A histidine on a helix, flanked by small hydrophobic side chains, was the landmark of this site on a 3-hydroxyacyl-CoA dehydrogenase family protein from Kocuria. The binder was a helical miniprotein of 66 residues. All structures and outcomes here were computed, with each mutation judged from a predicted complex and nothing measured.

Target: MVNRVLTRLFDVIVQAIDAGTDVAAADHAPDPMGLPMTPLRLLDFVGPAVLHHVDETMHRAYPERYARSPWMDAVVGAGLTHVLPTEQAPGTGTDGYLAADAARLLERTRAENPAGAPVPAEELLVRVQDALAEEIGAMLAEGVVAGPEDVDLCMVLGANYPFHLGGITPYLDRTGASERVLGRRFHQD

Starting binder: MSRREQIDRIARILREFLPEDAEKFREAWLADPSLTIEEVRQRVEFMVGAEMGPEAERRLVERLEQ

The predicted pose of the binder on its target:
């Protein structure tokens, strides 16, 4: 279930990138949440083929919540094993952030799929917060997890979510995301 | 066990959970010598946990530890 939360976060960020948001800004928009990896670092850690496959499976199951990514289709189709520069392949595209091949594919897929518009990082953070509250709410309703405290523990143990932040569900309560999306907080004061 | 044997074992276990996908990922992981066995295990755990949920992930981890 940790991986479902992380996949949803990735999906929101990659949609913004596909739609024209500056890549570095999008990748760092979730930084205030305190997660140990950026979404694109997670993508390279898991592997583009694996994370894209999971994201496609979620899109087929929940087409209103997960979207197809033309960029990820191209990355996987080209056989890339990473989108960020590595020690073995340190070259970047003109943006100075992505590995050169991943950047060229993004430029192409954005040109071929010109839908959407750039989103400011502050707005993107709110979109991530709302999406995660929605996904966790769905998992609780489905009975995948027993309660919000179980989600919090799993995120600490499975995603290295910083324990000192009090857990992801209290964080989402503090941001207002749970009330905006679910009509109630995960936790009652 | 060799790297190939370890990846073959992980893929056999993955097939118990995601039978249609296991062979393509086995081939991809064998073809990438930069992947450690720990990284391959983490990828398999990620995939099963995301697609099948926490009970399936727990069962997978137990199988991998055997």
């Amino acid at each position: 279930m940790v991986n479902r939360v992380l996949t949803r976060l990735f999906d929101v960020i990659v949609q913004a990138i596909d739609a024209g948001t500056d890549v570095a800004a999008a990748d760092h928009a979730p930084d205030p949440m305190g997660l140990p990896m950026t979404p694109l670092r997670l993508l390279d850690f898991v592997g583009p083929a694996v994370l894209h496959h999971v994201d496609e499976t979620m899109h087929r199951a929940y087409p209103e919540r997960y979207a197809r990514s033309p960029w990820m289709d191209a990355v996987v189709g080209a056989g890339l094993t990473h989108v960020l520069p590595t020690e073995q392949a340190p070259g970047t595209g003109t943006d100075g952030y992505l590995a050169a091949d991943a950047a060229r594919l993004l430029e192409r897929t954005r040109a071929e799929n010109p839908a959407g518009a750039p989103v400011p990082a502050e707005e993107l953070l709110v979109r991530v917060q709302d999406a995660l509250a929605e996904e966790i709410g769905a998992m609780l309703a489905e009975g995948v997890v027993a309660g919000p405290e179980d989600v919090d523990l799993c995120m600490v143990l499975g995603a290295n979510y910083p324990f000192h932040l009090g857990g992801i569900t209290p964080y989402l309560d503090r941001t207002g995301a749970s009330e905006r999306v679910l009509g109630r907080r995960f936790h009652q004061d | 066990m060799s790297r190939r044997e370890q990846i073959d074992r992980i893929a056999r276990i993955l097939r118990e959970f995601l039978p249609e996908d296991a062979e393509k990922f086995r081939e991809a992981w064998l073809a990438d010598p930069s992947l450690t066995i720990e990284e391959v295990r983490q990828r398999v755990e990620f995939m099963v946990g995301a697609e099948m949920g926490p009970e399936a992930e727990r069962r997978l981890v137990e199988r991998l530890e055997q």

## Step 1: F46L

Binder F46, on helix 3, lay against target N3, V46, L51 and V54, and its backbone hydrogen-bonded to N3. Bearing F46L, the binder was predicted to bind less strongly. No reliable complex emerged, perhaps because leucine could not span the patch the ring had covered.

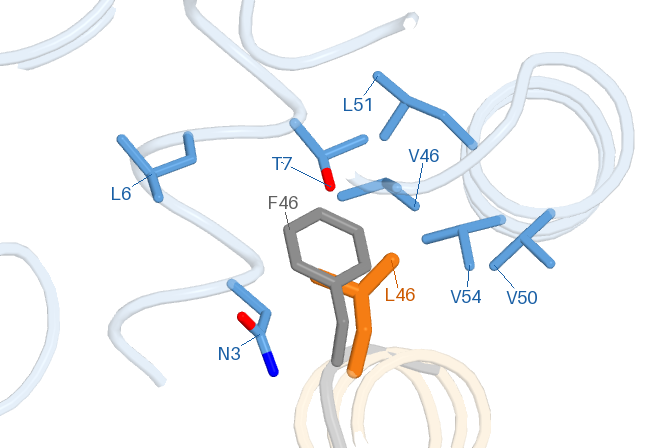
F46L near target N3, V46, L51 and V54, with the old side chain gray, the new one orange and target residues blue. The close-ups each come from a single predicted structure, whose polar contacts are dashed; a bond that most other predictions lack is treated as absent in the text.

## Step 2: R43Q/E57K

Binder R43 hydrogen-bonded to the backbone of target V46 and rested on V46 and V50, while binder E57 grazed target N3. R43Q/E57K was a weaker binder in the model. Its placement was uncertain, and either mutation could have been responsible.

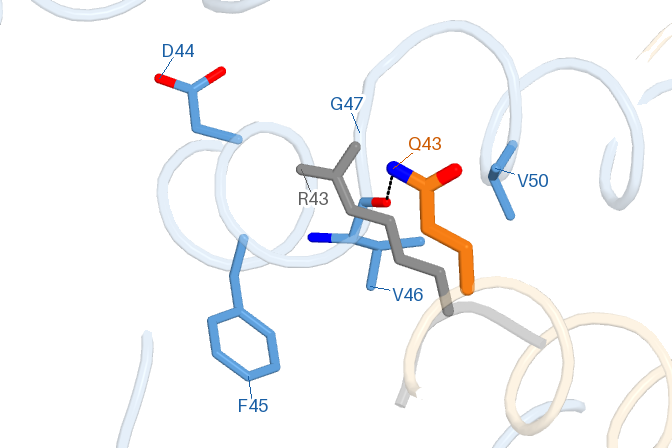
R43Q near target V46 and V50.

## Step 3: A50V

Binder A50 sat against target N3 and V54. In the A50V variant, the predicted interaction was roughly preserved. Valine also reached target R4 and M58, but binder F46 lost its backbone hydrogen bond, so gain and loss may have cancelled. Alanine stayed.

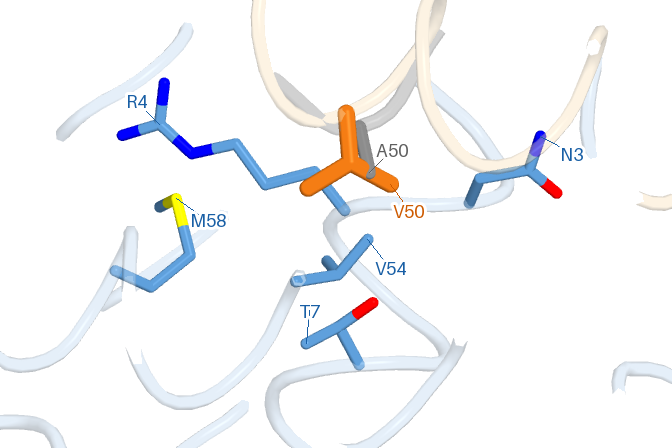
A50V near target N3, R4, V54 and M58.

## Step 4: R43W/E57W

Tryptophans replaced binder R43, which lay on target V46 and V50, and binder E57, at the fringe of target N3. Computed affinity decreased, and no dependable pose was found. Lost arginine bonding or added bulk at either position could explain it.

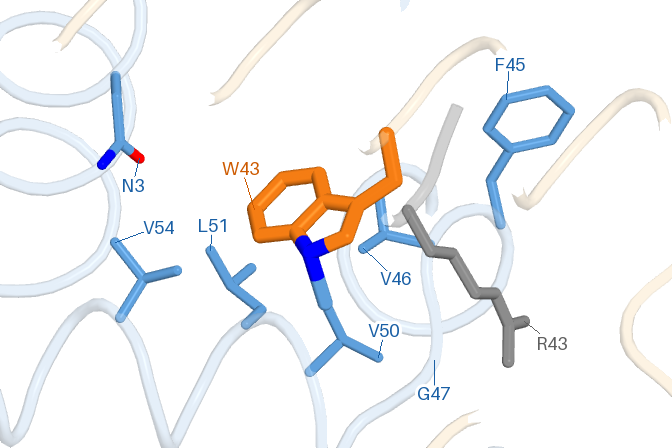
R43W near target F45, V46 and V50.

## Step 5: R43V

This mutation changed only binder R43, the hydrogen-bond donor to target V46. With R43V, the binder was expected to hold the target less strongly. The model could not place it reliably, suggesting that arginine's reach and polar tip mattered in their own right.

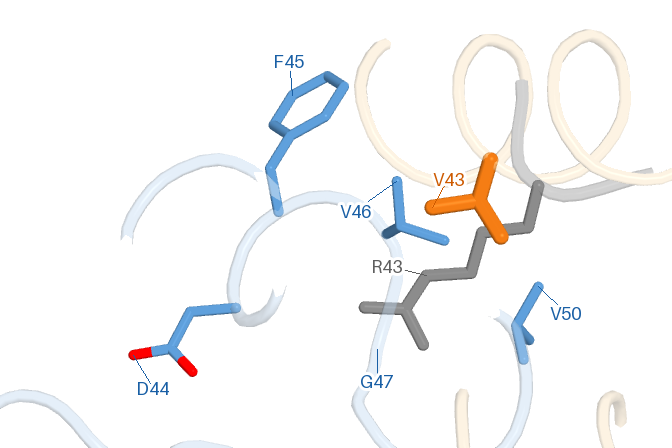
R43V near target D44, F45, V46 and V50.

## Step 6: F25A

Binder F25, on helix 2, covered target A49, V50 and H53. F25A was a weaker predicted binder than the working design. It had no well-defined pose, probably because a methyl group left that surface uncovered.

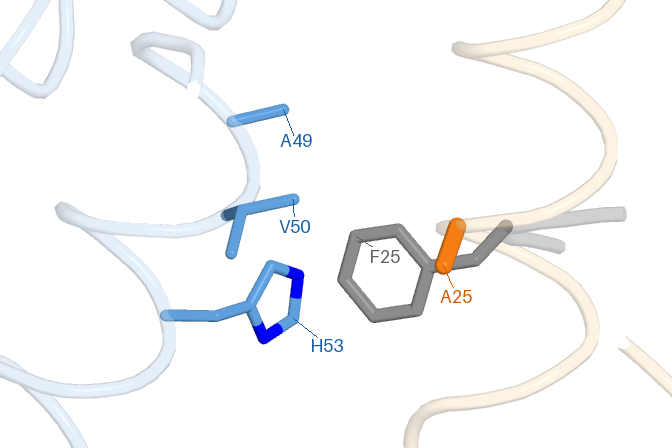
F25A near target A49, V50 and H53.

## Step 7: E51W

Binder E51 hydrogen-bonded to target H53 and leaned on V54 and T57. In the E51W variant, the modelled interaction was weakened. No trustworthy arrangement resulted, and the indole may have been too large for the space.

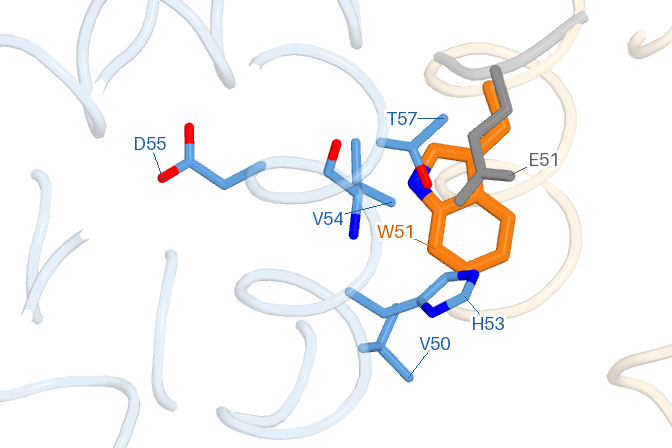
E51W, laid onto the earlier design's pose, near target H53, V54 and T57.

## Step 8: M47A

Binder M47 lay across target V50 and V54. Predicted affinity fell following M47A. The docking became uncertain, plausibly because shortening the side chain left a hollow over the valines.

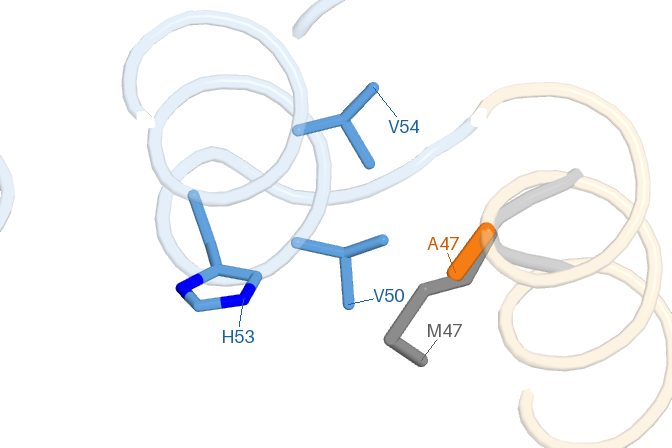
M47A near target V50, H53 and V54.

## Step 9: E45R/F46H

Binder E45 and F46 both bonded to target N3 through their backbones, and the ring also met target V46, L51 and V54. Bearing E45R/F46H, the binder was computed to bind less strongly, with no settled pose. A polar imidazole may have suited that greasy patch poorly, though the charge reversal could also have contributed.

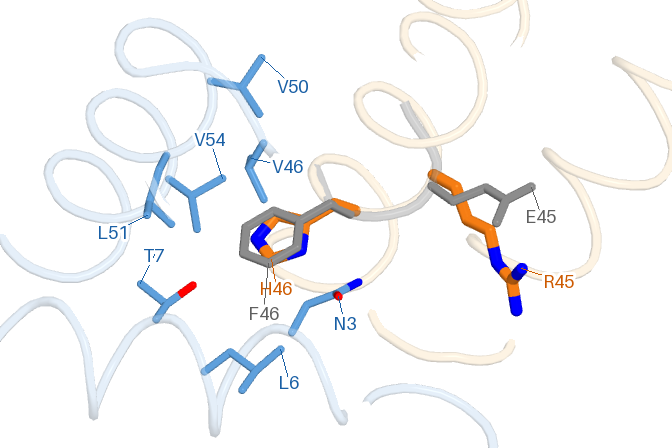
F46H and E45R near target N3, V46, L51 and V54.

## Step 10: R43Q/A50I

Binder R43 touched target V46 and V50, and binder A50 touched target N3 and V54. R43Q/A50I was predicted to be a weaker binder, and its position was unresolved. Every variant lacking R43 had fared badly, so isoleucine was not necessarily at fault.

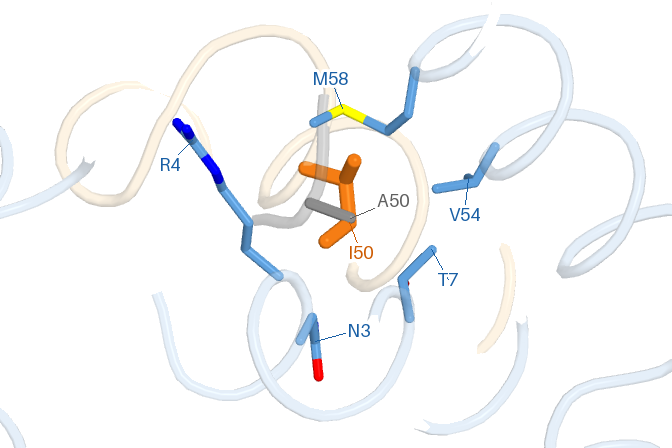
A50I near target N3, R4, V54 and M58.

## Step 11: K24E

Binder K24, on helix 2, only brushed target H53. In the K24E variant, the predicted interaction was strengthened, and this became the working design. The glutamate made no lasting target contact, so the contacts did not explain the gain.

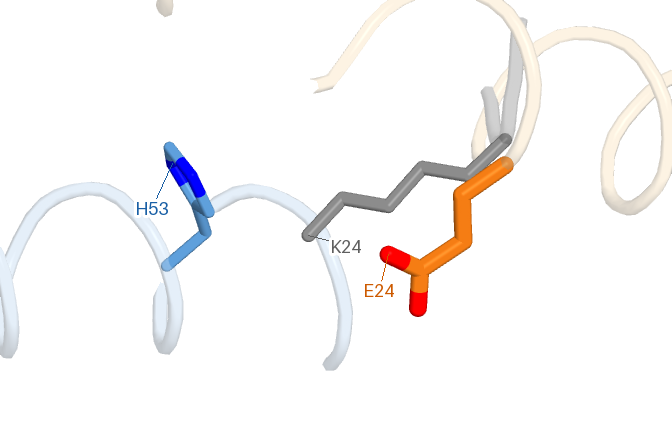
K24E near target H53.

## Step 12: F25L

Binder F25 lay over target A49, V50 and H53. Computed affinity dropped sharply following F25L. No credible pose remained. Taken with the alanine result, this suggested that the patch needed a broad aromatic face.

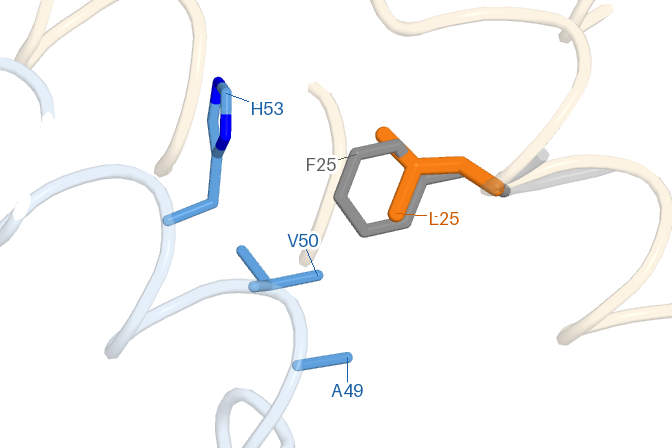
F25L near target A49, V50 and H53.

## Step 13: A28I

Binder A28, about a turn beyond F25, had no persistent contact with the target. Bearing A28I, the binder was predicted to bind more strongly, and the mutation was kept. Isoleucine reached target A49, probably extending the hydrophobic interface, although binder E45 lost its backbone bond to target N3.

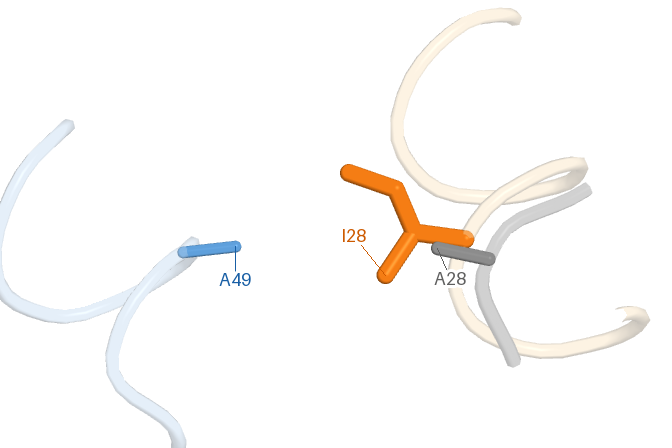
A28I near target A49.

## Step 14: E51G

In the working design, binder E51 hydrogen-bonded to target H53 and T57 and rested against V54 and T57. E51G was a far weaker binder in the model. Glycine made no stable contact, and binder F46 lost its backbone bond to target N3. Removing the side chain probably both exposed this surface and loosened helix 3.

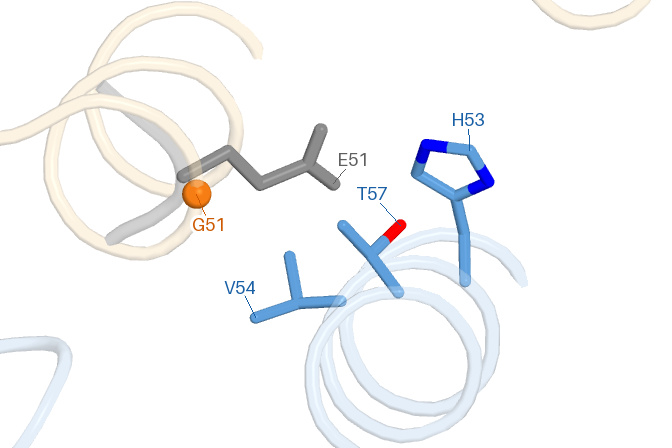
E51G near target H53, V54 and T57.

## Step 15: E51L

Leucine next replaced binder E51, the polar partner of target H53 and T57 and a neighbor of V54. In the E51L variant, the modelled interaction was strengthened, and it became the working design. Leucine still covered target V54 and T57, while the hydrogen bonds disappeared and binder M47 came off target V50. Given the glycine and tryptophan results, medium-sized packing appeared to matter more here than polar bonding.

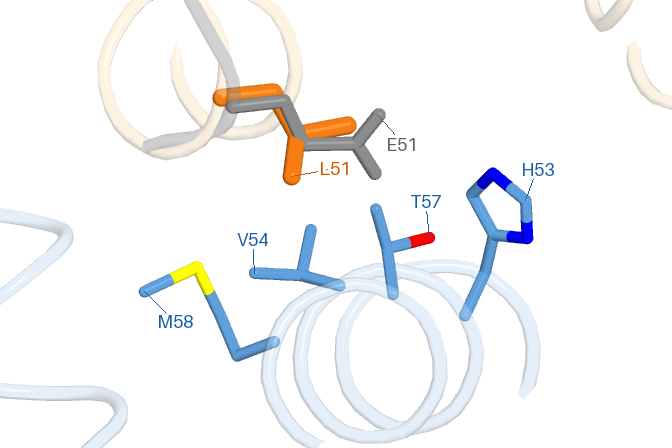
E51L near target H53, V54, T57 and M58.

## Step 16: W29F/M52L

Binder W29 skimmed target V50, and binder M52 had no regular target contact. Predicted affinity increased following W29F/M52L, and both mutations were carried forward. The smaller ring settled onto target V50, while binder L52 stayed clear of the target. Better ring packing was a plausible cause, but neither mutation was tested alone.

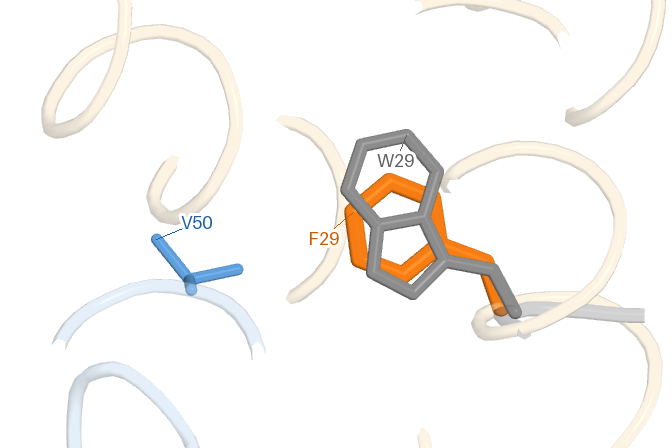
W29F near target V50.

## Step 17: M47A

Binder M47 now lay against target H53 and V54. Bearing M47A in this background, the binder was predicted to bind less strongly. Alanine scarcely reached target V54. Binder L51 picked up target M58, but binder F25 lost target A49 and V50, and binder F46 lost target V54. The methionine thus seemed to help seat both rings.

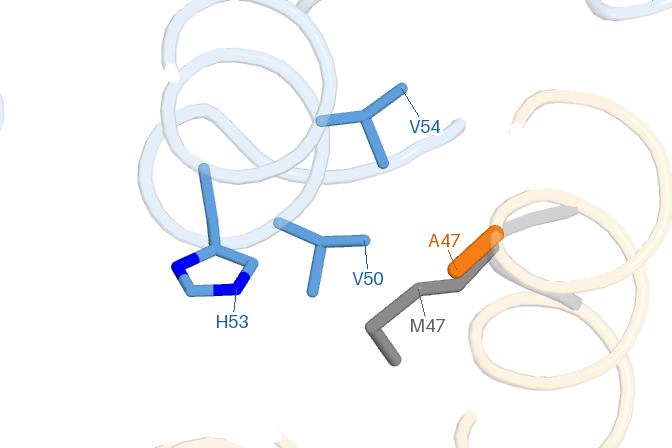
M47A near target V50, H53 and V54.

## Step 18: Q42N

Binder Q42 made glancing contact with target F45. Q42N was about as effective a predicted binder as the working design. Asparagine had no consistent target contact, suggesting that the original one contributed little. Glutamine was retained.

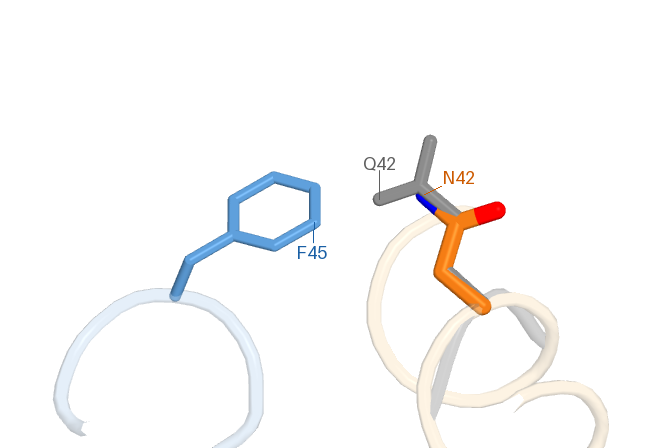
Q42N near target F45.

## What the target wanted

The best design came from step 16 and carried K24E/A28I/W29F/E51L/M52L. It was predicted to bind far better than the starting binder, with a confidently modelled interface.

Final binder: MSRREQIDRIARILREFLPEDAEEFREIFLADPSLTIEEVRQRVEFMVGALLGPEAERRLVERLEQ

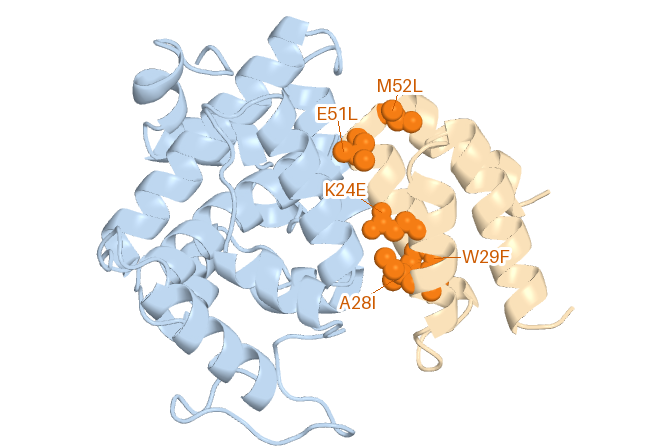
The final complex, with the target pale blue, the binder pale orange and side chains that differ from the start as orange spheres.

The predictions favored a hydrophobic cover over the target helix carrying A49, V50, H53 and V54. On binder helix 2, this meant phenylalanine at 25, extended by isoleucine at 28 against target A49 and phenylalanine at 29, adopted together with M52L, against target V50. Glutamate was preferred to lysine at binder 24, for reasons that remained unclear.

On binder helix 3, they favored phenylalanine at 46 against target N3, V46, L51 and V54, a long methionine at 47, alanine or valine at 50, and leucine at 51 over target V54 and T57. Polar bonds framed this core. Binder R43 bonded to the backbone of target D44, F45 and V46, and the binder F46 backbone to target N3. Binder D21, never mutated, bonded to target H53.

The predictions argued against shrinking binder F25, F46 or M47, replacing binder R43, or putting glycine or tryptophan at binder 51.